Researcher: What surface does the nanobody cover on our target, UPF0102 protein HY074_12455 from a Deltaproteobacteria bacterium?

The target sequence is MEKKPDLKPGPSTRERGLAAELLVRRHLVAGGFAFIESNFYWKGGELDLIFLDQAGVLVFVEVRSAADDSAWLRYTVSGAKQRRLINTALRYRMIRDFARRLPYRFDMAWVEGTRVEHWKNVLMT

The starting nanobody is QVQLVESGGGLVQPGRSLRLSCAASGYTIGNSYTAWYRQAPGKQRELVASIIGKGFIYYADSVKGRFTISRDNGKNTVYLQMNSLKPEDTAVYYCNVGGNEYWGQGTQVTVSS

In silico complex, binder last:
């Protein structure tokens, strides 16, 4: 079995999640969030969507959908995943000079069909 | 189809001013992250200024106090007012909207006696 080298968070995985991410972006922007960027990668960690809320809080949003293999993880964030998200977000804030001193939080968005459910403060940092 | 059209670059003497414009079509800027980057020959592209939300603004230390970013949502346009230009401001300036998704082709700014 050939190894799958260079399969970072790759185009095929990203392509499956792009529709869900676009629905979440539209939903949160309509709710008053300002979109910053998507799909920030650092040393094995990924941040799906990044926003600023109306109070100036940097919001990292994890996107999950019923159509993908992780549906069973809807309400569960493993300790390793949580640690990876936090470390990647801290790196983001160091690399993006505008973000260095902003308060921040982690949210989750669940996509089912065209419906988006948004949960705030899922990692309690 | 998203298009970003930068304008306002040129050759100027040190101490003078230029105003860059970035007009977007196919994308509504709104309150989303919009930024100006620059890249001098042989250097990495660097963030110069950004604006997001209801006026959360960032400036790089090298331009703070000299450059001003602003936005006119009625014209779907972002501006960079560049005062007291220095030779080290010489670069191609790029408009960026929607995070890393959309970039203009750049406008040359050259500051030289």
């Amino acid at each position: 079995m050939e190894k799958k080298p260079d399969l970072k968070p790759g185009p095929s995985t990203r392509e499956r999640g792009l529709a869900a991410e676009l629905l979440v972006r539209r939903h949160l922007v309509a709710g008053g969030f300002a979109f910053i960027e998507s799909n920030f990668y650092w040393k094995g960690g990924e941040l799906d969507l990044i926003f600023l809320d109306q109070a100036g809080v940097l919001v990292f949003v994890e996107v999950r959908s019923a159509a993908d293999d992780s549906a069973w993880l809807r309400y569960t964030v493993s300790g390793a995943k949580q640690r990876r998200l936090i470390n990647t977000a801290l790196r983001y804030r160091m690399i993006r000079d505008f973000a260095r001193r902003l308060p921040y939080r982690f949210d989750m968005a669940w996509v089912e069909g065209t419906r988006v459910e948004h949960w705030k403060n899922v990692l309690m940092t | 189809q998203v298009q970003l059209v930068e304008s306002g670059g040129g050759l100027v003497q040190p101490g003078r001013s230029l105003r860059l414009s970035c007009a977007a079509s196919g994308y509504t800027i709104g309150n989303s992250y919009t930024a100006w980057y620059r890249q001098a020959p042989g250097k990495q592209r660097e963030l110069v200024a950004s604006i997001i939300g209801k006026g959360f603004i960032y400036y790089a230390d090298s331009v703070k106090g000299r450059f001003t970013i602003s936005r006119d949502n009625g014209k779907n346009t972002v501006y960079l007012q560049m005062n007291s230009l220095k030779p080290e401001d010489t670069a191609v300036y790029y408009c960026n909207v929607g995070g890393n998704e959309y970039w203009g082709q750049g406008t040359q700014v050259t500051v030289s006696s």

Modeller: It covers a strand running from target Ala34 to Glu37, Leu52 on another strand, and the helical residues Arg25 and Phe98. Numbering is sequential along each chain, with no antibody scheme. Nothing here is measured in a lab: structures and outcomes alike are computed. Each round is compared with the baseline, the best design so far.

Researcher: Which way does binder Tyr58 to Asp, in CDR2, shift affinity?

Modeller: Downward, by prediction. Tyr58 hydrogen-bonds to target Asp97 and rests against it and Phe98. Aspartate removes the ring and may repel Asp97, but the variant has no reliable pose to confirm this.

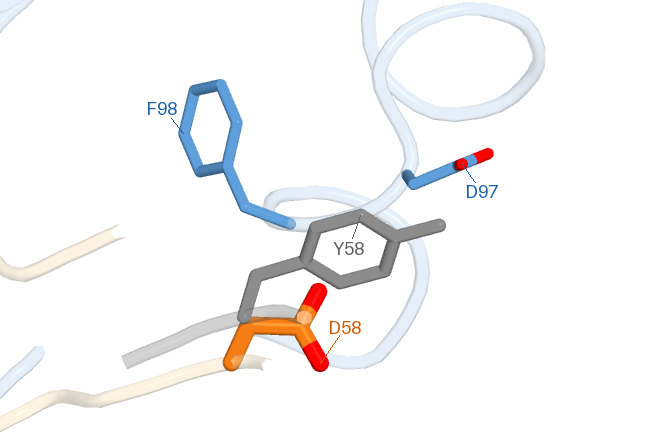
Binder Tyr58 to Asp near target Asp97 and Phe98, with the old side chain gray, the new one orange and target residues blue. Dashes in these pictures mark polar contacts in a single prediction; the discussion ignores those that don't recur across predictions.

Researcher: Does binder Ser50 to Tyr in CDR2, with Gly98 to Asp in CDR3, improve binding?

Modeller: No, it is a predicted regression. Ser50 grazes target Phe98, while Gly98 grazes target Phe35 and Ile36. Either larger residue could crowd the interface, but the placement becomes uncertain and neither can be singled out.

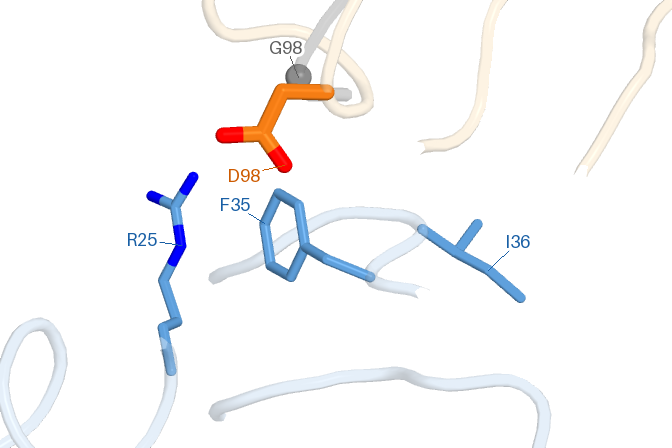
Binder Gly98 to Asp, overlaid on the baseline pose, near target Arg25, Phe35 and Ile36.

Researcher: True or false: binder Tyr33 to Ser, in CDR1, would cost some binding.

Modeller: True, binding is predicted to fall. Tyr33 makes a backbone hydrogen bond with target Phe35 and packs against Ile36 and Phe98. Serine could keep that bond, so the missing ring probably matters, though no dependable pose emerges.

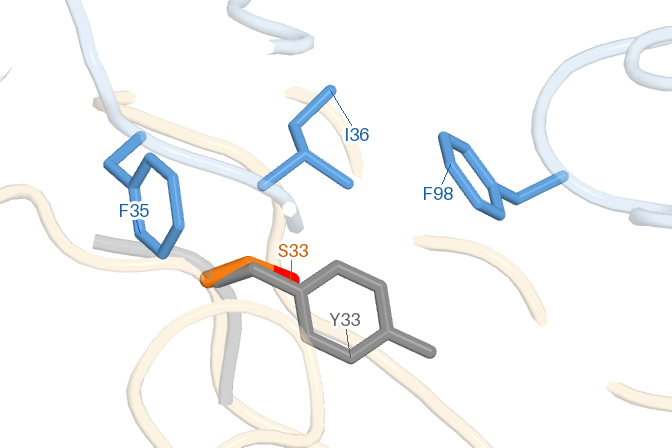
Binder Tyr33 to Ser, overlaid on the baseline pose, near target Phe35, Ile36 and Phe98.

Researcher: Should binder Tyr58 to Ile count as a gain of binding?

Modeller: No, it is expected to lose binding. Isoleucine is hydrophobic, but lacks tyrosine's flat ring and its ability to hydrogen-bond to target Asp97. Either may matter in this baseline; the variant's position is unresolved.

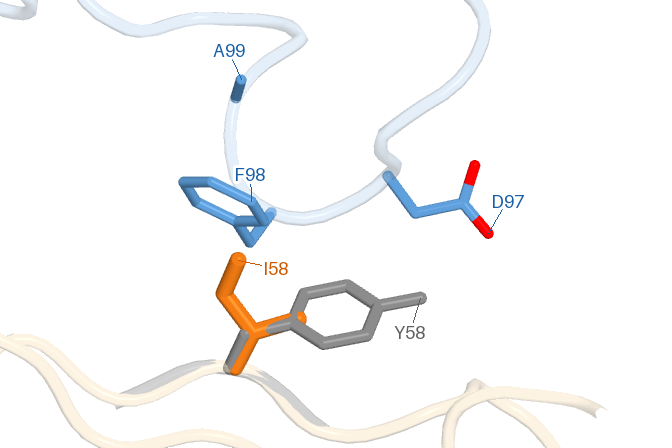
Binder Tyr58 to Ile, overlaid on the baseline pose, near target Asp97, Phe98 and Ala99.

Researcher: Where does affinity go with binder Phe56 to Tyr, in CDR2, plus Gly99 to Phe, in CDR3?

Modeller: Predicted affinity drops. Phe56 lies against target Leu52 and Gly56, and Gly99 shares a backbone hydrogen bond with target Ile36. Both replacements add bulk at close contacts, and without a trustworthy pose either could be responsible.

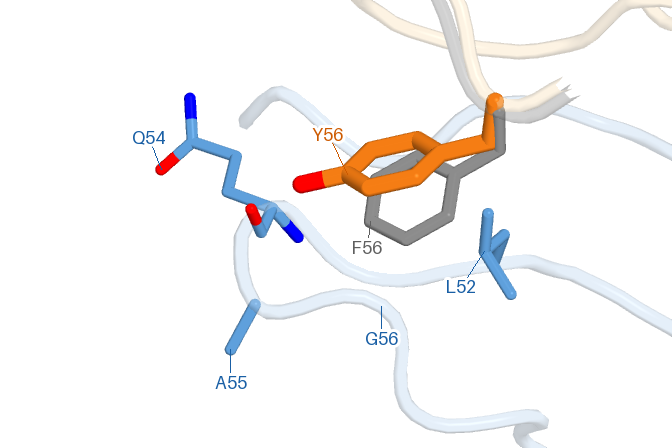
Binder Phe56 to Tyr, overlaid on the baseline pose, near target Leu52, Gln54, Ala55 and Gly56.

Researcher: Is binder Glu101 to Phe, in CDR3, an improvement?

Modeller: No, the prediction is a regression. Glu101 forms a salt bridge with target Arg25, which an uncharged ring cannot do. That likely explains why the variant finds no convincing placement.

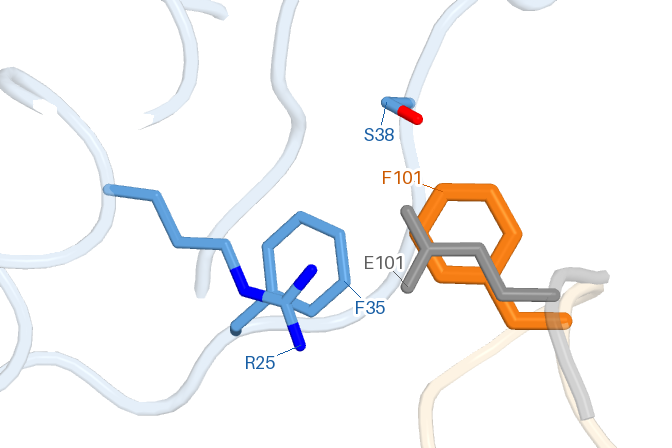
Binder Glu101 to Phe near target Arg25, Phe35 and Ser38.

Researcher: True or false: binder Tyr58 to Phe with Glu101 to Asp would weaken binding.

Modeller: True, according to the prediction. One replacement removes the hydroxyl available to target Asp97, and the other shortens the acid reaching for Arg25. Both are conservative, yet the pose becomes unreliable, and their effects cannot be separated.

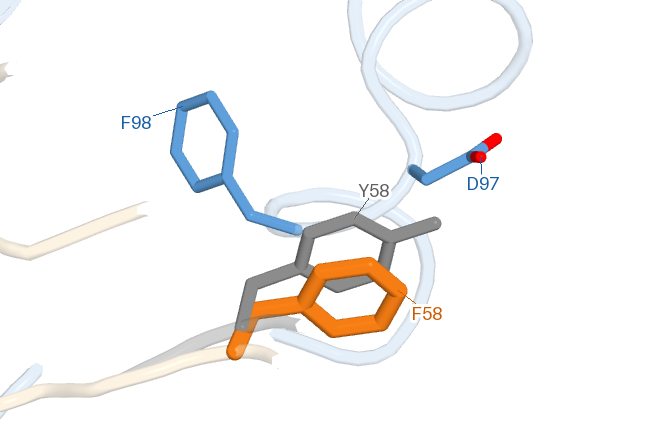
Binder Tyr58 to Phe near target Asp97 and Phe98.

Researcher: Is binder Ser32 to Asp, in CDR1, a gain-of-binding variant?

Modeller: Yes, it is predicted to gain binding. Serine only brushes target Phe35, whereas aspartate packs against it and forms a salt bridge with Arg25. A second acid seems to suit that positive charge. Asp32 joins the baseline.

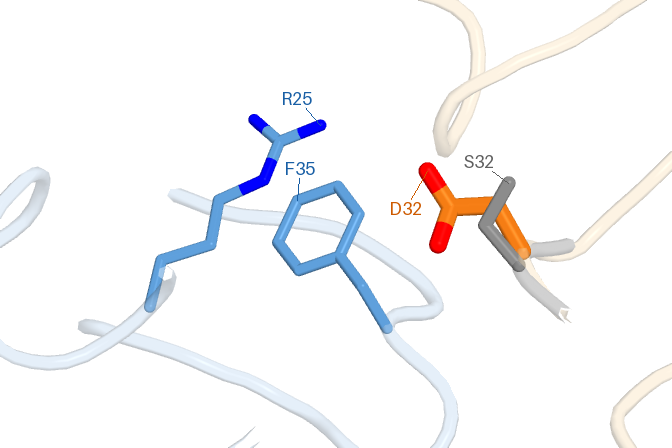
Binder Ser32 to Asp near target Arg25 and Phe35.

Researcher: In which direction does binder Gly99 to Pro move affinity?

Modeller: Sharply downward, in the prediction. Proline restricts the backbone and has no amide hydrogen to donate, so it plausibly disrupts the pairing with target Ile36. No credible pose remains to check that.

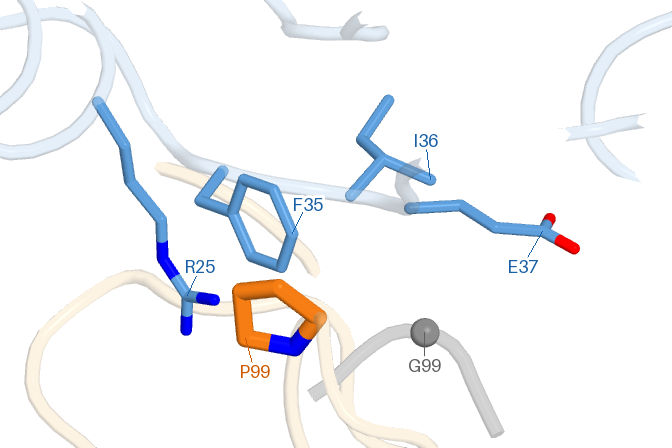
Binder Gly99 to Pro, overlaid on the baseline pose, near target Arg25, Phe35, Ile36 and Glu37.

Researcher: Does binder Gly55 to Ser, in CDR2, improve binding?

Modeller: Yes, it is a predicted improvement, and Ser55 is carried forward. Neither residue touches the target consistently, so the contacts do not explain it. Serine might make the loop less flexible.

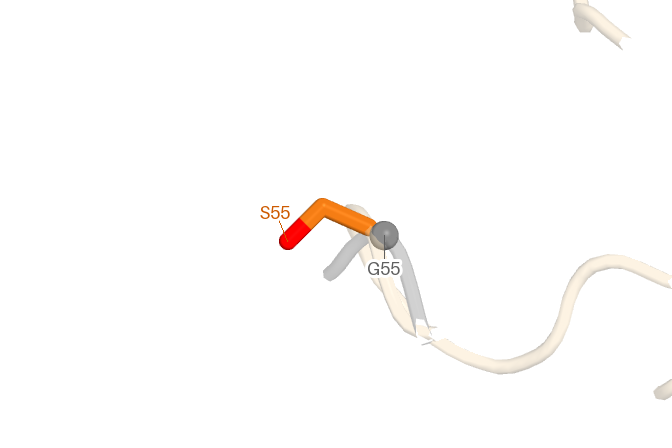
Binder Gly55 to Ser, with no target residue close enough to be drawn.

Researcher: True or false: binder Gly99 to Val would sacrifice some binding.

Modeller: False; it gains predicted binding. In this baseline, Gly99 only skims target Ile36 and Glu37. Valine restores the backbone hydrogen bond with Ile36 and packs against Ile36, Glu37 and Arg96. Its branched side chain favors an extended backbone, which probably suits pairing with a strand. Val99 stays.

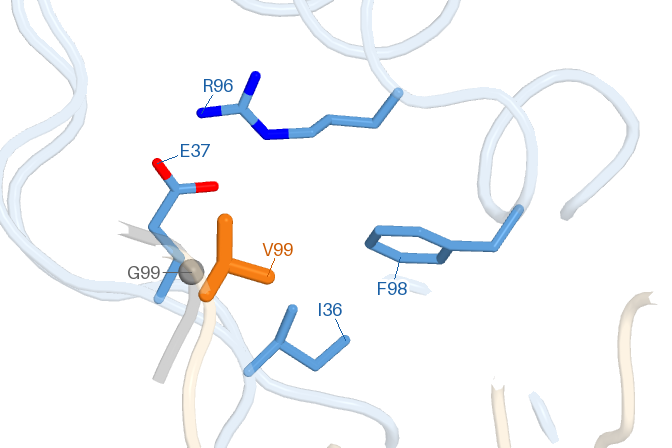
Binder Gly99 to Val near target Ile36, Glu37, Arg96 and Phe98.

Researcher: Should binder Val99 to Phe be considered a gain?

Modeller: No, the computed loss of binding is large. Valine fits against target Ile36 and Glu37, while phenylalanine leaves the complex without a settled pose. The ring is probably too big for that space.

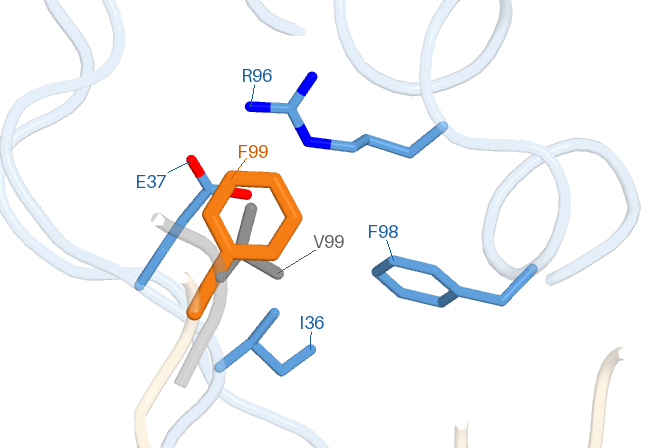
Binder Val99 to Phe near target Ile36, Glu37, Arg96 and Phe98.

Researcher: How does binder Tyr58 to Asn shift affinity?

Modeller: In neither direction; predicted affinity is about the same. Tyr58 now packs against target Asp97 and Phe98 without its earlier hydrogen bond, and asparagine keeps only the Phe98 contact. The ring seems less important in this baseline, which stays as it is.

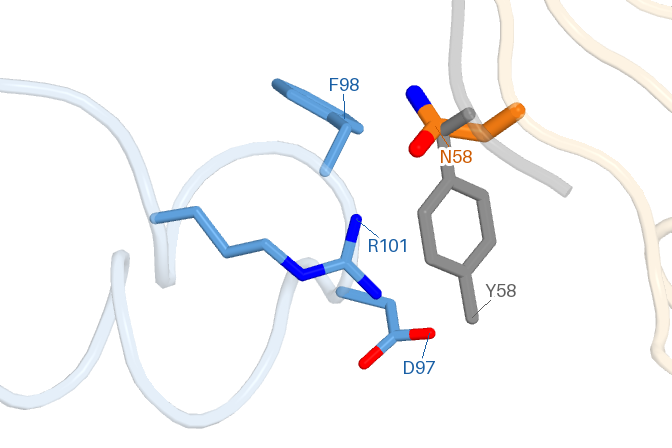
Binder Tyr58 to Asn near target Asp97, Phe98 and Arg101.

Researcher: Does binder Phe56 to Leu with Tyr58 to Asp represent an improvement?

Modeller: Yes, a predicted one, and both enter the baseline. Leu56 keeps the contact with target Leu52 and adds Leu102, perhaps because a flexible aliphatic chain fits between them. Asp58 leaves target Asp97 but still touches Phe98. Neither replacement can take the credit alone. Asp58 fared worse in the starting design, so its effect may depend on the surrounding sequence.

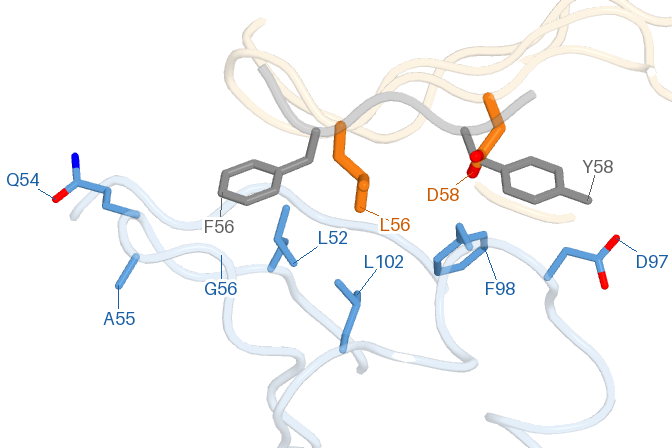
Binder Phe56 to Leu and Tyr58 to Asp near target Leu52, Asp97, Phe98 and Leu102.

Researcher: True or false: binder Val99 to Ala with Glu101 to Asp would cost binding.

Modeller: True, and the predicted cost is large. Alanine still touches target Glu37 but loses both the hydrogen bond and the packing with Ile36. Binder Tyr33 also loses contact with target Phe98. Asp101 keeps the Arg25 salt bridge, which points toward alanine as the cause without isolating it.

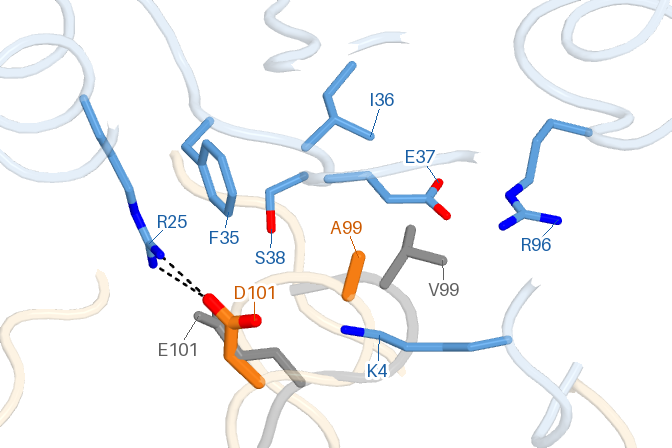
Binder Val99 to Ala and Glu101 to Asp near target Arg25, Ile36, Glu37 and Arg96.

Researcher: Do binder Tyr33 to Glu and Leu56 to Trp make a gain-of-binding variant?

Modeller: No, predicted binding falls steeply. Glutamate puts a charge where a ring lay against target Ile36 and Phe98, and tryptophan may overfill the space beside Leu52 and Leu102. With the pose in doubt, either or both could be at fault.

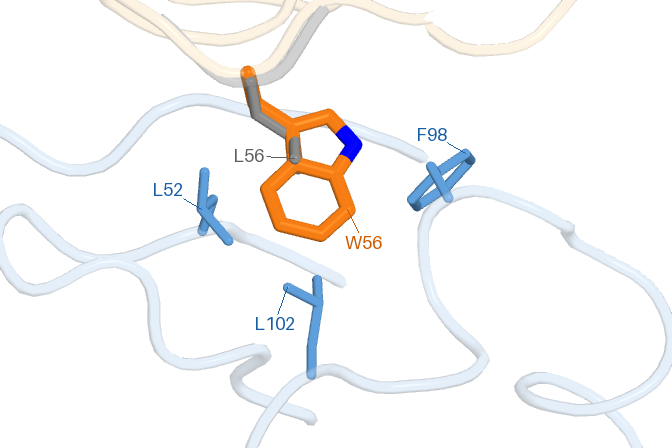
Binder Leu56 to Trp, overlaid on the baseline pose, near target Leu52, Phe98 and Leu102.

Researcher: Which way does affinity move with binder Gly98 to Tyr?

Modeller: It is expected to drop. Glycine lightly touches target Phe35 and Ile36. Tyrosine packs against Phe35, but binder Tyr27, in CDR1, loses its hydrogen bond to target Arg25. The added ring may disturb its neighbors more than it helps.

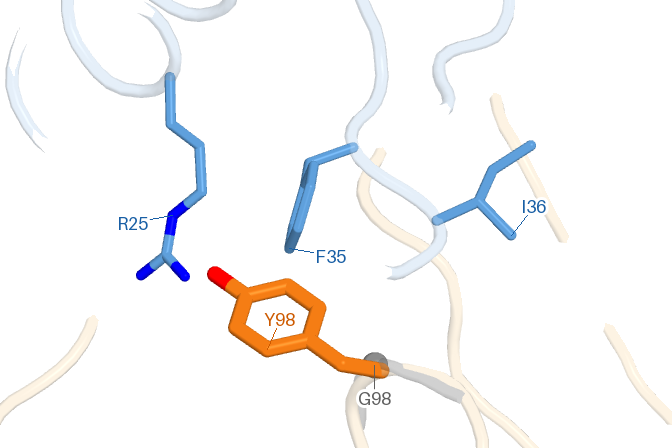
Binder Gly98 to Tyr near target Arg25, Phe35 and Ile36.

Researcher: Is binder Tyr27 to Asp with Val99 to Thr an improvement?

Modeller: No, it is a large predicted regression. Asp27 loses tyrosine's hydrogen bond to target Arg25 and makes no lasting contact. Threonine touches Glu37 and hydrogen-bonds to the Ile36 backbone, but loses valine's backbone-to-backbone pairing and its packing on Ile36. Binder Asp32 regains a salt bridge with Arg25, absent from the current baseline, yet this apparently cannot compensate. Either replacement could drive the loss.

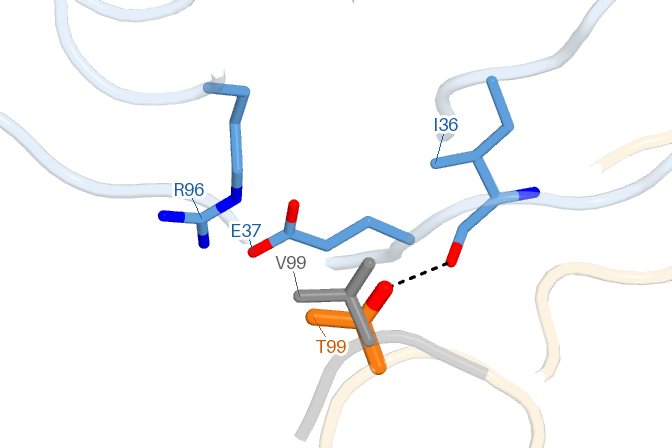
Binder Val99 to Thr near target Ile36, Glu37 and Arg96.

Researcher: Which design comes out best overall?

Modeller: The one carrying Ser32 to Asp, Gly55 to Ser, Phe56 to Leu, Tyr58 to Asp and Gly99 to Val. It is predicted to bind far better than the start, with a confidently modelled interface.

Its sequence is QVQLVESGGGLVQPGRSLRLSCAASGYTIGNDYTAWYRQAPGKQRELVASIIGKSLIDYADSVKGRFTISRDNGKNTVYLQMNSLKPEDTAVYYCNVGVNEYWGQGTQVTVSS

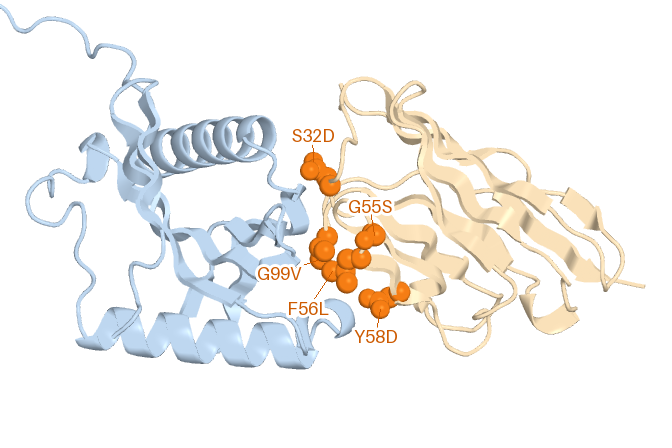
The whole final complex, with the target pale blue, the binder pale orange and side chains that differ from the start as orange spheres.

Researcher: What does this target want from a binder?

Modeller: The predictions favor backbone pairing with its strand, from binder Tyr33 to target Phe35 and from binder Val99 to target Ile36. They favor a ring at binder position 33 and a compact, branched hydrophobic residue at 99. Binder Ile52 and Leu56 together cover the hydrophobic patch of target Ile36, Leu52, Phe98 and Leu102.

Around target Arg25, they favor an acid at binder position 101 and the hydrogen bond from binder Tyr27. Binder Asp32 also helps, though it ends up hydrogen-bonded to the target Phe35 backbone instead of bridging to Arg25. Binder Ser55 is favored without a steady contact, and position 58 accepts small polar residues in the later baselines.

They argue against proline or phenylalanine at binder position 99, bulk at 98, and removing the ring at 33 or the charge at 101. Alanine or threonine at 99 and tryptophan at 56 also look unpromising, though each appears only alongside another replacement.